# Fitting an antibody Fv to bacterial cytidine deaminase

This site on bacterial cytidine deaminase poses a problem of mixed chemistry. Aromatic rings that favor burial lie among charged groups that favor water, on a surface assembled from helices, strands and loops. An antibody Fv has to accommodate both. Every structure and every gain, loss or tie described here is a computational estimate, not a measurement.

Target sequence: MKALNIQIAIKIYEYEELSAADRELIDAACQATHRSYAPYSHFSVGAAARLSDNTIVTGTNQENAAYPSGLCAERTTLFYANSQYPGQAVETLAIAARNECGEFLEEPIPPCGACRQVMLETEKRFKRPMRVLLFGKTGIYELGSVGALLPLSFDASSML

Starting Fv: VH: QVQLVQSGPEVKKPGTSMKISCKASGFTSTFYAIQWVRQARGQRLEWIGWIDYQWGLTNYAQKFQERVTITRDMSTSTAYMELSSLRSEDTAVYYCAARIKRRELKEYWGQGTLVTVSS VL: DIQMTQSPSSLSASVGDRVTITCRASQSVLSLLNWYQQKPGRAPKLLIYAASNLLSGVPSRFSGSGSGTDFTLTISSLQPEDFATYYCQQRLNGYGTFGQGTKLEIK

The two are predicted to dock like this:
Amino acid sequence: MKALNIQIAIKIYEYEELSAADRELIDAACQATHRSYAPYSHFSVGAAARLSDNTIVTGTNQENAAYPSGLCAERTTLFYANSQYPGQAVETLAIAARNECGEFLEEPIPPCGACRQVMLETEKRFKRPMRVLLFGKTGIYELGSVGALLPLSFDASSML
Amino acid sequence: QVQLVQSGPEVKKPGTSMKISCKASGFTSTFYAIQWVRQARGQRLEWIGWIDYQWGLTNYAQKFQERVTITRDMSTSTAYMELSSLRSEDTAVYYCAARIKRRELKEYWGQGTLVTVSS
Amino acid sequence: DIQMTQSPSSLSASVGDRVTITCRASQSVLSLLNWYQQKPGRAPKLLIYAASNLLSGVPSRFSGSGSGTDFTLTISSLQPEDFATYYCQQRLNGYGTFGQGTKLEIK
Repeated sequence: MKALNIQIAIKIYEYEELSAADRELIDAACQATHRSYAPYSHFSVGAAARLSDNTIVTGTNQENAAYPSGLCAERTTLFYANSQYPGQAVETLAIAARNECGEFLEEPIPPCGACRQVMLETEKRFKRPMRVLLFGKTGIYELGSVGALLPLSFDASSML
Repeated sequence: QVQLVQSGPEVKKPGTSMKISCKASGFTSTFYAIQWVRQARGQRLEWIGWIDYQWGLTNYAQKFQERVTITRDMSTSTAYMELSSLRSEDTAVYYCAARIKRRELKEYWGQGTLVTVSS
Repeated sequence: DIQMTQSPSSLSASVGDRVTITCRASQSVLSLLNWYQQKPGRAPKLLIYAASNLLSGVPSRFSGSGSGTDFTLTISSLQPEDFATYYCQQRLNGYGTFGQGTKLEIK
């Protein structure tokens, strides 16, 4: 029997420790939660992407009674960014959520598996790491790349 | 040490506006919300709305949606509630309140502001 | 807006009695219901949040239960300081609608 150990580095910041650029992005994600459509889960999720030309794109979860027709905030944001700005890498993606009471979460909720796969595809498309910021009132989690969210991941290289 | 201090009582004429301040002191975080509640003499509590202090996000009760504006000033740690087109039925005590979680959840209320609308 | 209806609107009871107050929402508010106590001339005081969670410093004779649309506040053995008006408040989606209140008076 052999063991494979994978280390994942997660930095946790106080809001006041964020750079001005990262704070701007976190603020955009938090503010975007107001535009969520979530009548079924009551969780309002916002995401904000900073592109390589410094453009910020936001998106929100858009739920559907037929659940497979809904779209999470991360995919809403990334699909729009890639469609509208196809030549721009996504350098940083920030994610924030408000619970059923409309309150921001104490600790971050990580993206779902489908969103992690779309995030990975976006990262690999431009061959640059995408930083991920996950907002929580007690701390903001930073991951240096999407690979930290999806160890042993499936991508185009897996098809070779 | 944590407290909410509201502006003083006001007497207003119908058709005018009023604006109440709510100054927060002793808060160690900006990640809180301020709710606004009123109560006319002998009447039930009425929820007006709230503001997320850090980002200024607001929700208003439908009854007040067209007449109320809730704002905040980060530099002075103060929230404001403005009610326009005042009527005599707007005569009430107005409260601000915030919940803070440290070791335990606590809720703090301002002292109340009497607004009298005389016709 | 979600409507909140309390029962009864007033209640007379004696020290030592067990008292039950109910609150009904016009649609599910999950477990996102607060109970407040208010004495004349004073600001309301939060007793219970999220249906059943007692705030620190609130006597253990107070308890809350329920979920969805139907909620109950119970005082197991009334004390003289418990005579007040009680309000429920729903918190779904960042709103805070109050019930009309239940006045608890000494018999």

Numbering is sequential along each chain. Antibody residues are marked VH or VL, and unmarked residues belong to the target. Each design is made from, and compared with, the best so far, called the incumbent.

## CDR-H2 and the helical face

With VH W55R and VL R91T in place, the Fv is predicted to bind far worse. VH W55, in CDR-H2, hydrogen-bonds to D27 and lies against C30, Q31, F104 and F135, while VL R91, in CDR-L3, forms a salt bridge with E103. The variant has no reliable pose. Losing the broad indole ring seems costly, but the two mutations cannot be separated.

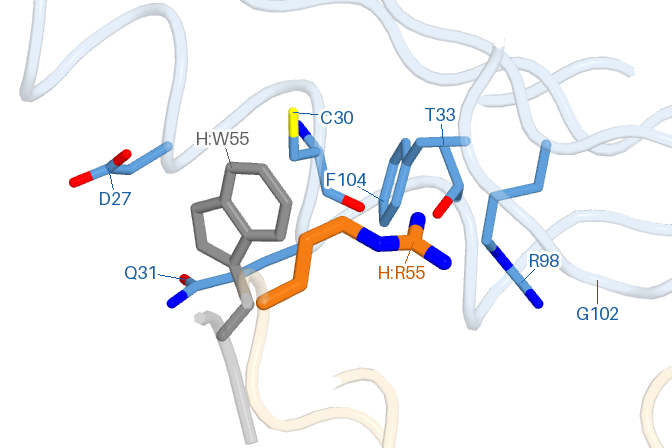
VH W55R overlaid on the earlier pose near D27, C30, Q31 and F104, with the old side chain gray, the new one orange and the target blue. Here and below, any dashes link polar atoms that lie close in one sampled model; the text follows the consensus of the predictions, so the two can differ.

With VH D52N and VH L57M, the modelled grip is far weaker. VH D52 only grazes F104, and VH L57 rests on H34 and F104. The mutations remove a charge and replace a branched side chain with a more flexible one. Either could be responsible, and no dependable pose emerges to settle it.

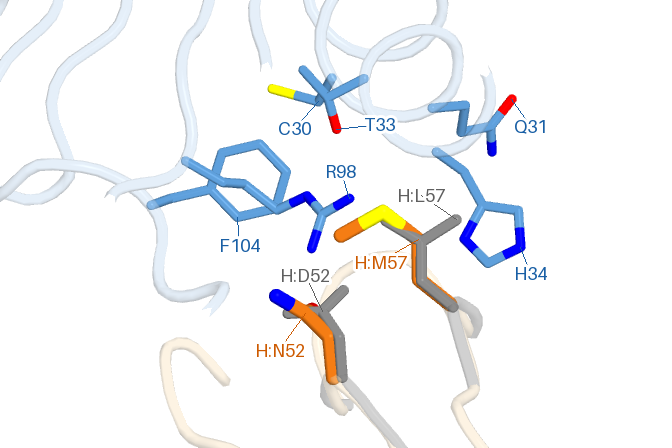
VH D52N and VH L57M overlaid on the earlier pose near H34 and F104.

## Around E103 and F104

Introduce VH R99N and VL N93G, and predicted binding declines steeply. VH R99, in CDR-H3, forms a salt bridge with E103. VL N93, in CDR-L3, hydrogen-bonds to H42 and pairs backbone to backbone with E100. The variant gives up both the positive charge and the VL amide, and it cannot be placed with confidence.

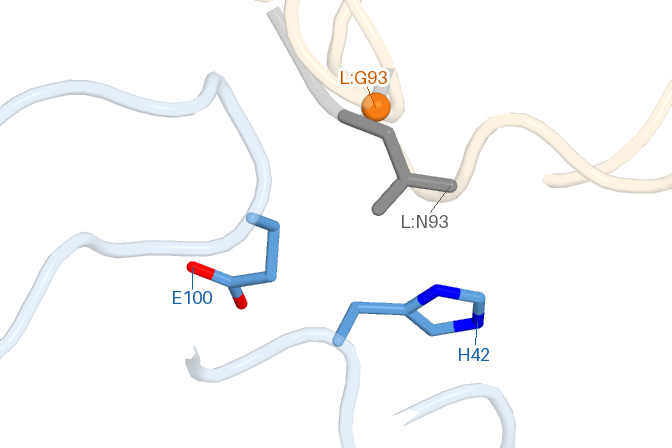
VL N93G overlaid on the earlier pose beside H42 and E100.

For the VH R99Y variant, computed binding deteriorates sharply. Again the pose is uncertain, but this time the mutation stands alone. Neither tyrosine nor asparagine can form a salt bridge, which suggests that the charge facing E103 matters in the starting Fv.

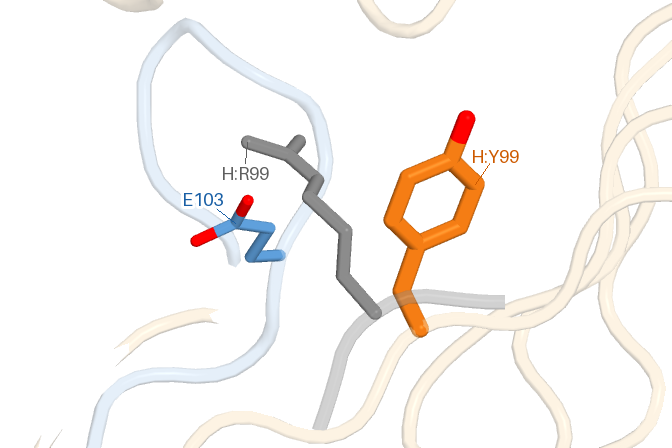
VH R99Y with target E103.

With VH D52E in place, the Fv is predicted to bind better. Glutamate keeps the charge and adds a methylene, turning a glancing contact with F104 into real packing. The extra reach plausibly explains the gain, even though VH Q54 stops packing against Y15. This design becomes the incumbent.

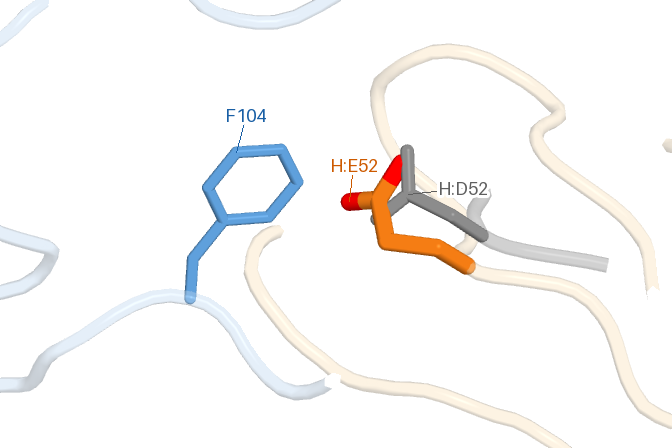
VH D52E beside target F104.

With VL R91Y and VL N93R, the modelled grip tightens. In the incumbent, VL R91 now only brushes E100, C101 and E103, whereas tyrosine settles against C101. VL R93 trades the hydrogen bond to H42 for one to the A38 backbone and keeps the backbone pairing with E100. Either change could help, and both are carried forward.

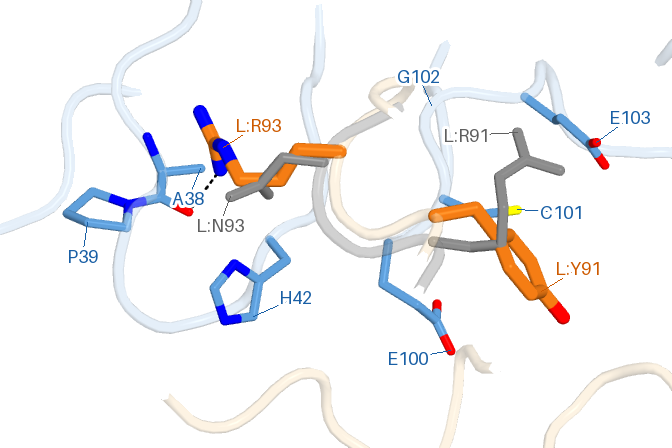
VL R91Y and VL N93R near A38, H42, E100 and C101.

## The flanking contacts

Introduce VH S29Y, and the prediction is a large decline in binding. The CDR-H1 serine has no stable target contact. Tyrosine gains a hydrogen bond to the K137 backbone, and VH K101 begins to pack on E106. These contacts do not explain the loss, a reminder that extra interactions need not make a better design.

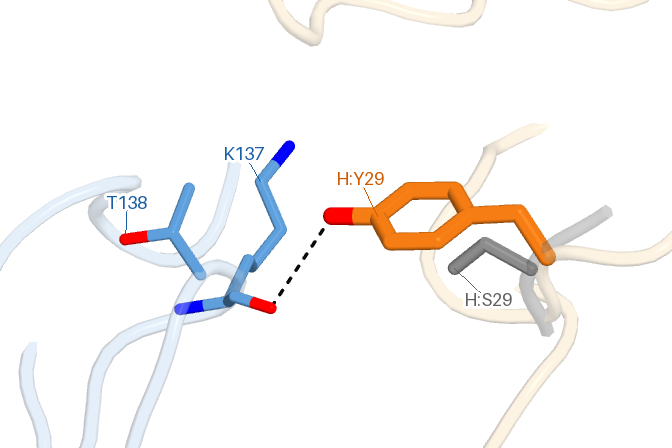
VH S29Y near K137 and T138.

For the variant with VL L32V and VL Y91R, binding is expected to weaken. Valine in CDR-L1 still touches E100 and C101, as leucine does, but the restored arginine barely reaches them. VH L57 also loses F104, while VH K101 gains E106 and VL L92 gains E100. Looser packing around C101 is a reasonable inference, though neither mutation is isolated.

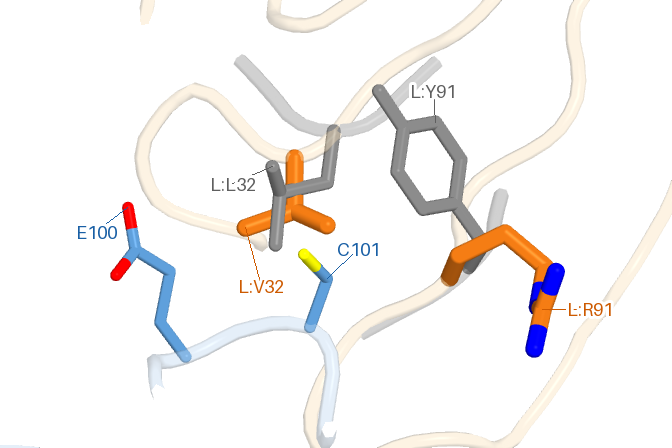
VL L32V and VL Y91R beside E100 and C101.

With VH K101N in place, the Fv is predicted to bind far worse. This CDR-H3 lysine makes only marginal contact with E106, and the shorter, neutral asparagine leaves no trustworthy pose. So slight a contact hardly accounts for so large an effect.

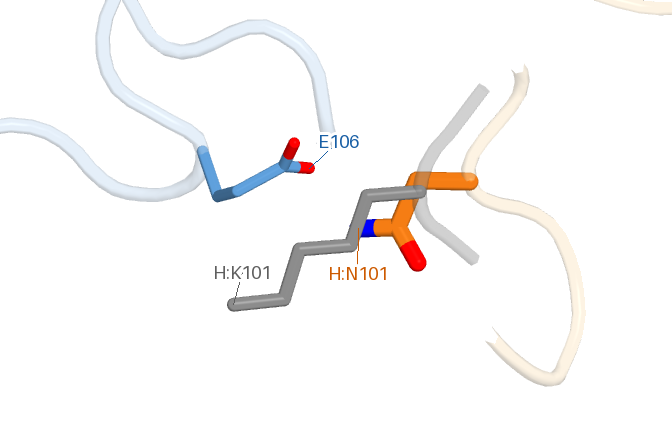
VH K101N overlaid on the earlier pose near E106.

With VH F31E and VH E52S, the modelled grip is much weaker. VH F31, in CDR-H1, lies against Y15, F135 and K137, and VH E52 lies against F104. The pose becomes unreliable. Putting a carboxylate among aromatic rings could hurt, as could shortening the side chain that reaches F104.

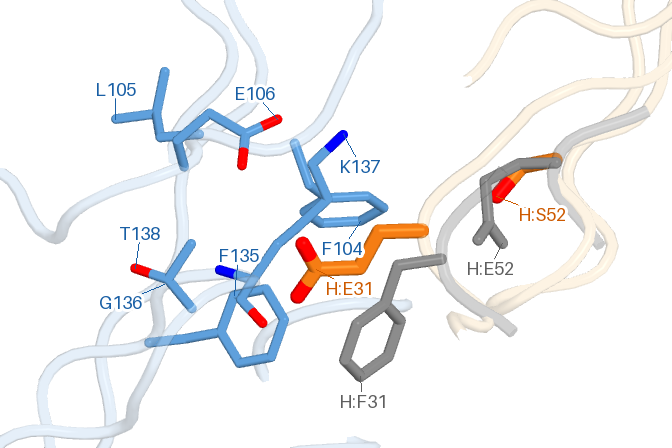
VH F31E and VH E52S overlaid on the earlier pose near F104, F135 and K137.

## CDR-H1 and the VL loops

Introduce VH F31Y and VL R93G, and predicted binding improves. Tyrosine keeps the ring on F135 and K137 but leaves Y15, and VH Q54 loses its hydrogen bond to Y15 too. VL G93 gives up the bond to A38 while retaining the backbone pairing with E100. The lost contacts do not explain the gain, and neither mutation can claim it alone. Glycine is evidently tolerated here, which points to VH R99N as the likelier problem in the earlier pair. This design becomes the incumbent.

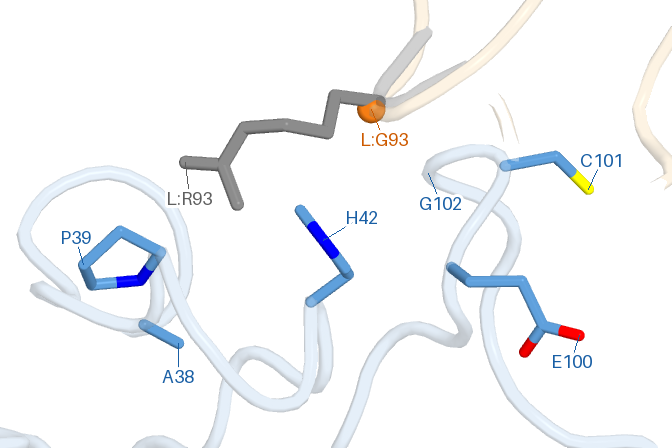
VL R93G near A38, H42 and E100.

For the variant with VH T30R and VH K101N, computed binding stays about the same. VH T30 has no lasting contact, whereas arginine packs on Y15 and forms a salt bridge with E16. VH K101 has no steady partner in this incumbent, and asparagine merely skims E106. The arginine may offset a cost of VH K101N, or the lysine may matter less in this background. The incumbent stays.

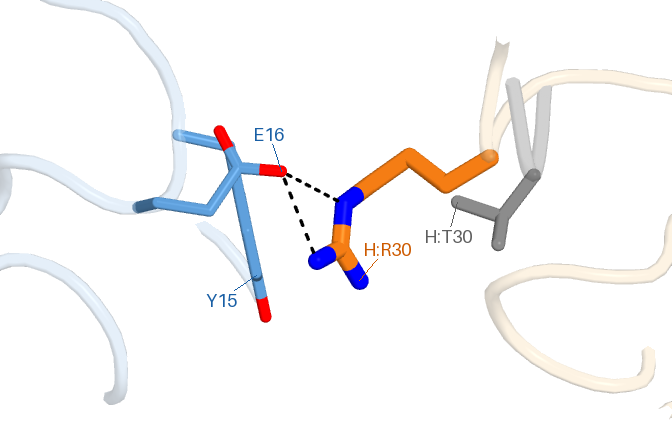
VH T30R beside Y15 and E16.

With VH Y31P and VL L30I in place, the Fv is predicted to bind far worse. VH Y31 covers F135 and K137, and VL L30, in CDR-L1, rests on H42 and E100. No convincing pose is found. Proline removes the aromatic ring and constrains the backbone, while isoleucine moves a branch closer to the main chain, so either could disturb the fit.

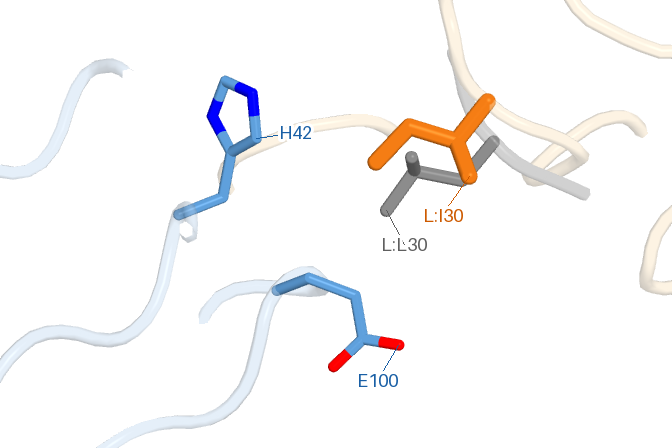
VL L30I beside H42 and E100.

With VL G94T alone, the modelled grip is far weaker. This CDR-L3 glycine forms a backbone hydrogen bond with the backbone of C101. The variant has no well-defined pose, but a branched side chain plausibly crowds that close approach or disfavors the required backbone shape.

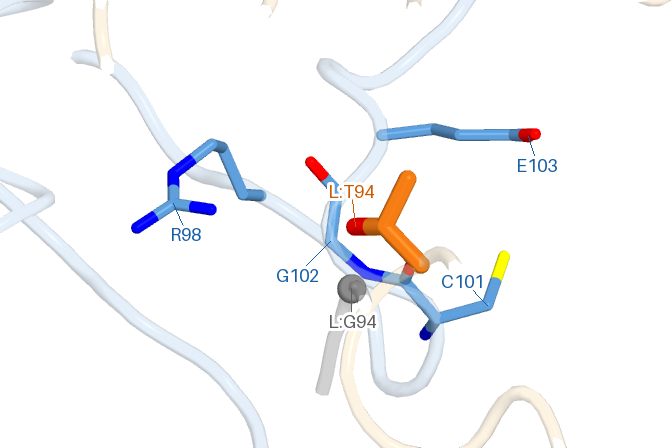
VL G94T overlaid on the earlier pose near C101, G102 and E103.

## The interface as a whole

The best design carries VH F31Y, VH D52E, VL R91Y and VL N93G, the last reached by way of arginine. It is predicted to bind far better than the starting Fv, with moderate confidence in the modelled interface.

Final Fv: VH: QVQLVQSGPEVKKPGTSMKISCKASGFTSTYYAIQWVRQARGQRLEWIGWIEYQWGLTNYAQKFQERVTITRDMSTSTAYMELSSLRSEDTAVYYCAARIKRRELKEYWGQGTLVTVSS VL: DIQMTQSPSSLSASVGDRVTITCRASQSVLSLLNWYQQKPGRAPKLLIYAASNLLSGVPSRFSGSGSGTDFTLTISSLQPEDFATYYCQQYLGGYGTFGQGTKLEIK

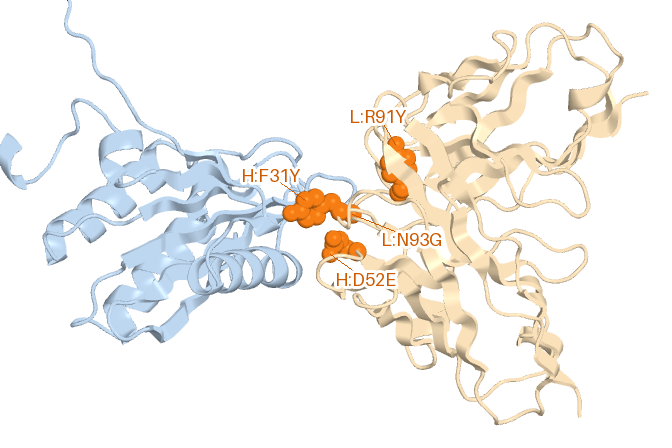
The final complex, with the target pale blue, the Fv pale orange and side chains that differ from the start as orange spheres.

The predictions favor a VH surface built around large rings. VH W55 spans D27, C30, Q31, F104 and F135, and an aromatic residue at VH 31 covers F135 and K137. Beside them, VH L57 packs on H34, R98 and F104, and VH 52 does best with a glutamate long enough to reach F104. The evidence for VH 31, 55 and 57 comes only from paired mutations.

On the VL side, the predictions favor close packing and backbone pairing with the loop at E100 and C101. That means leucines at VL 30, 32 and 92, tyrosine at VL 91 and glycine at VL 94. VL 93 pairs through its backbone and can do without a side chain.

They disfavor tyrosine at VH 29, threonine at VL 94 and designs that remove the rings at VH 31 or 55. They also support keeping VH R99, although its salt bridge is not among the final contacts, and replacing VH K101 only with caution.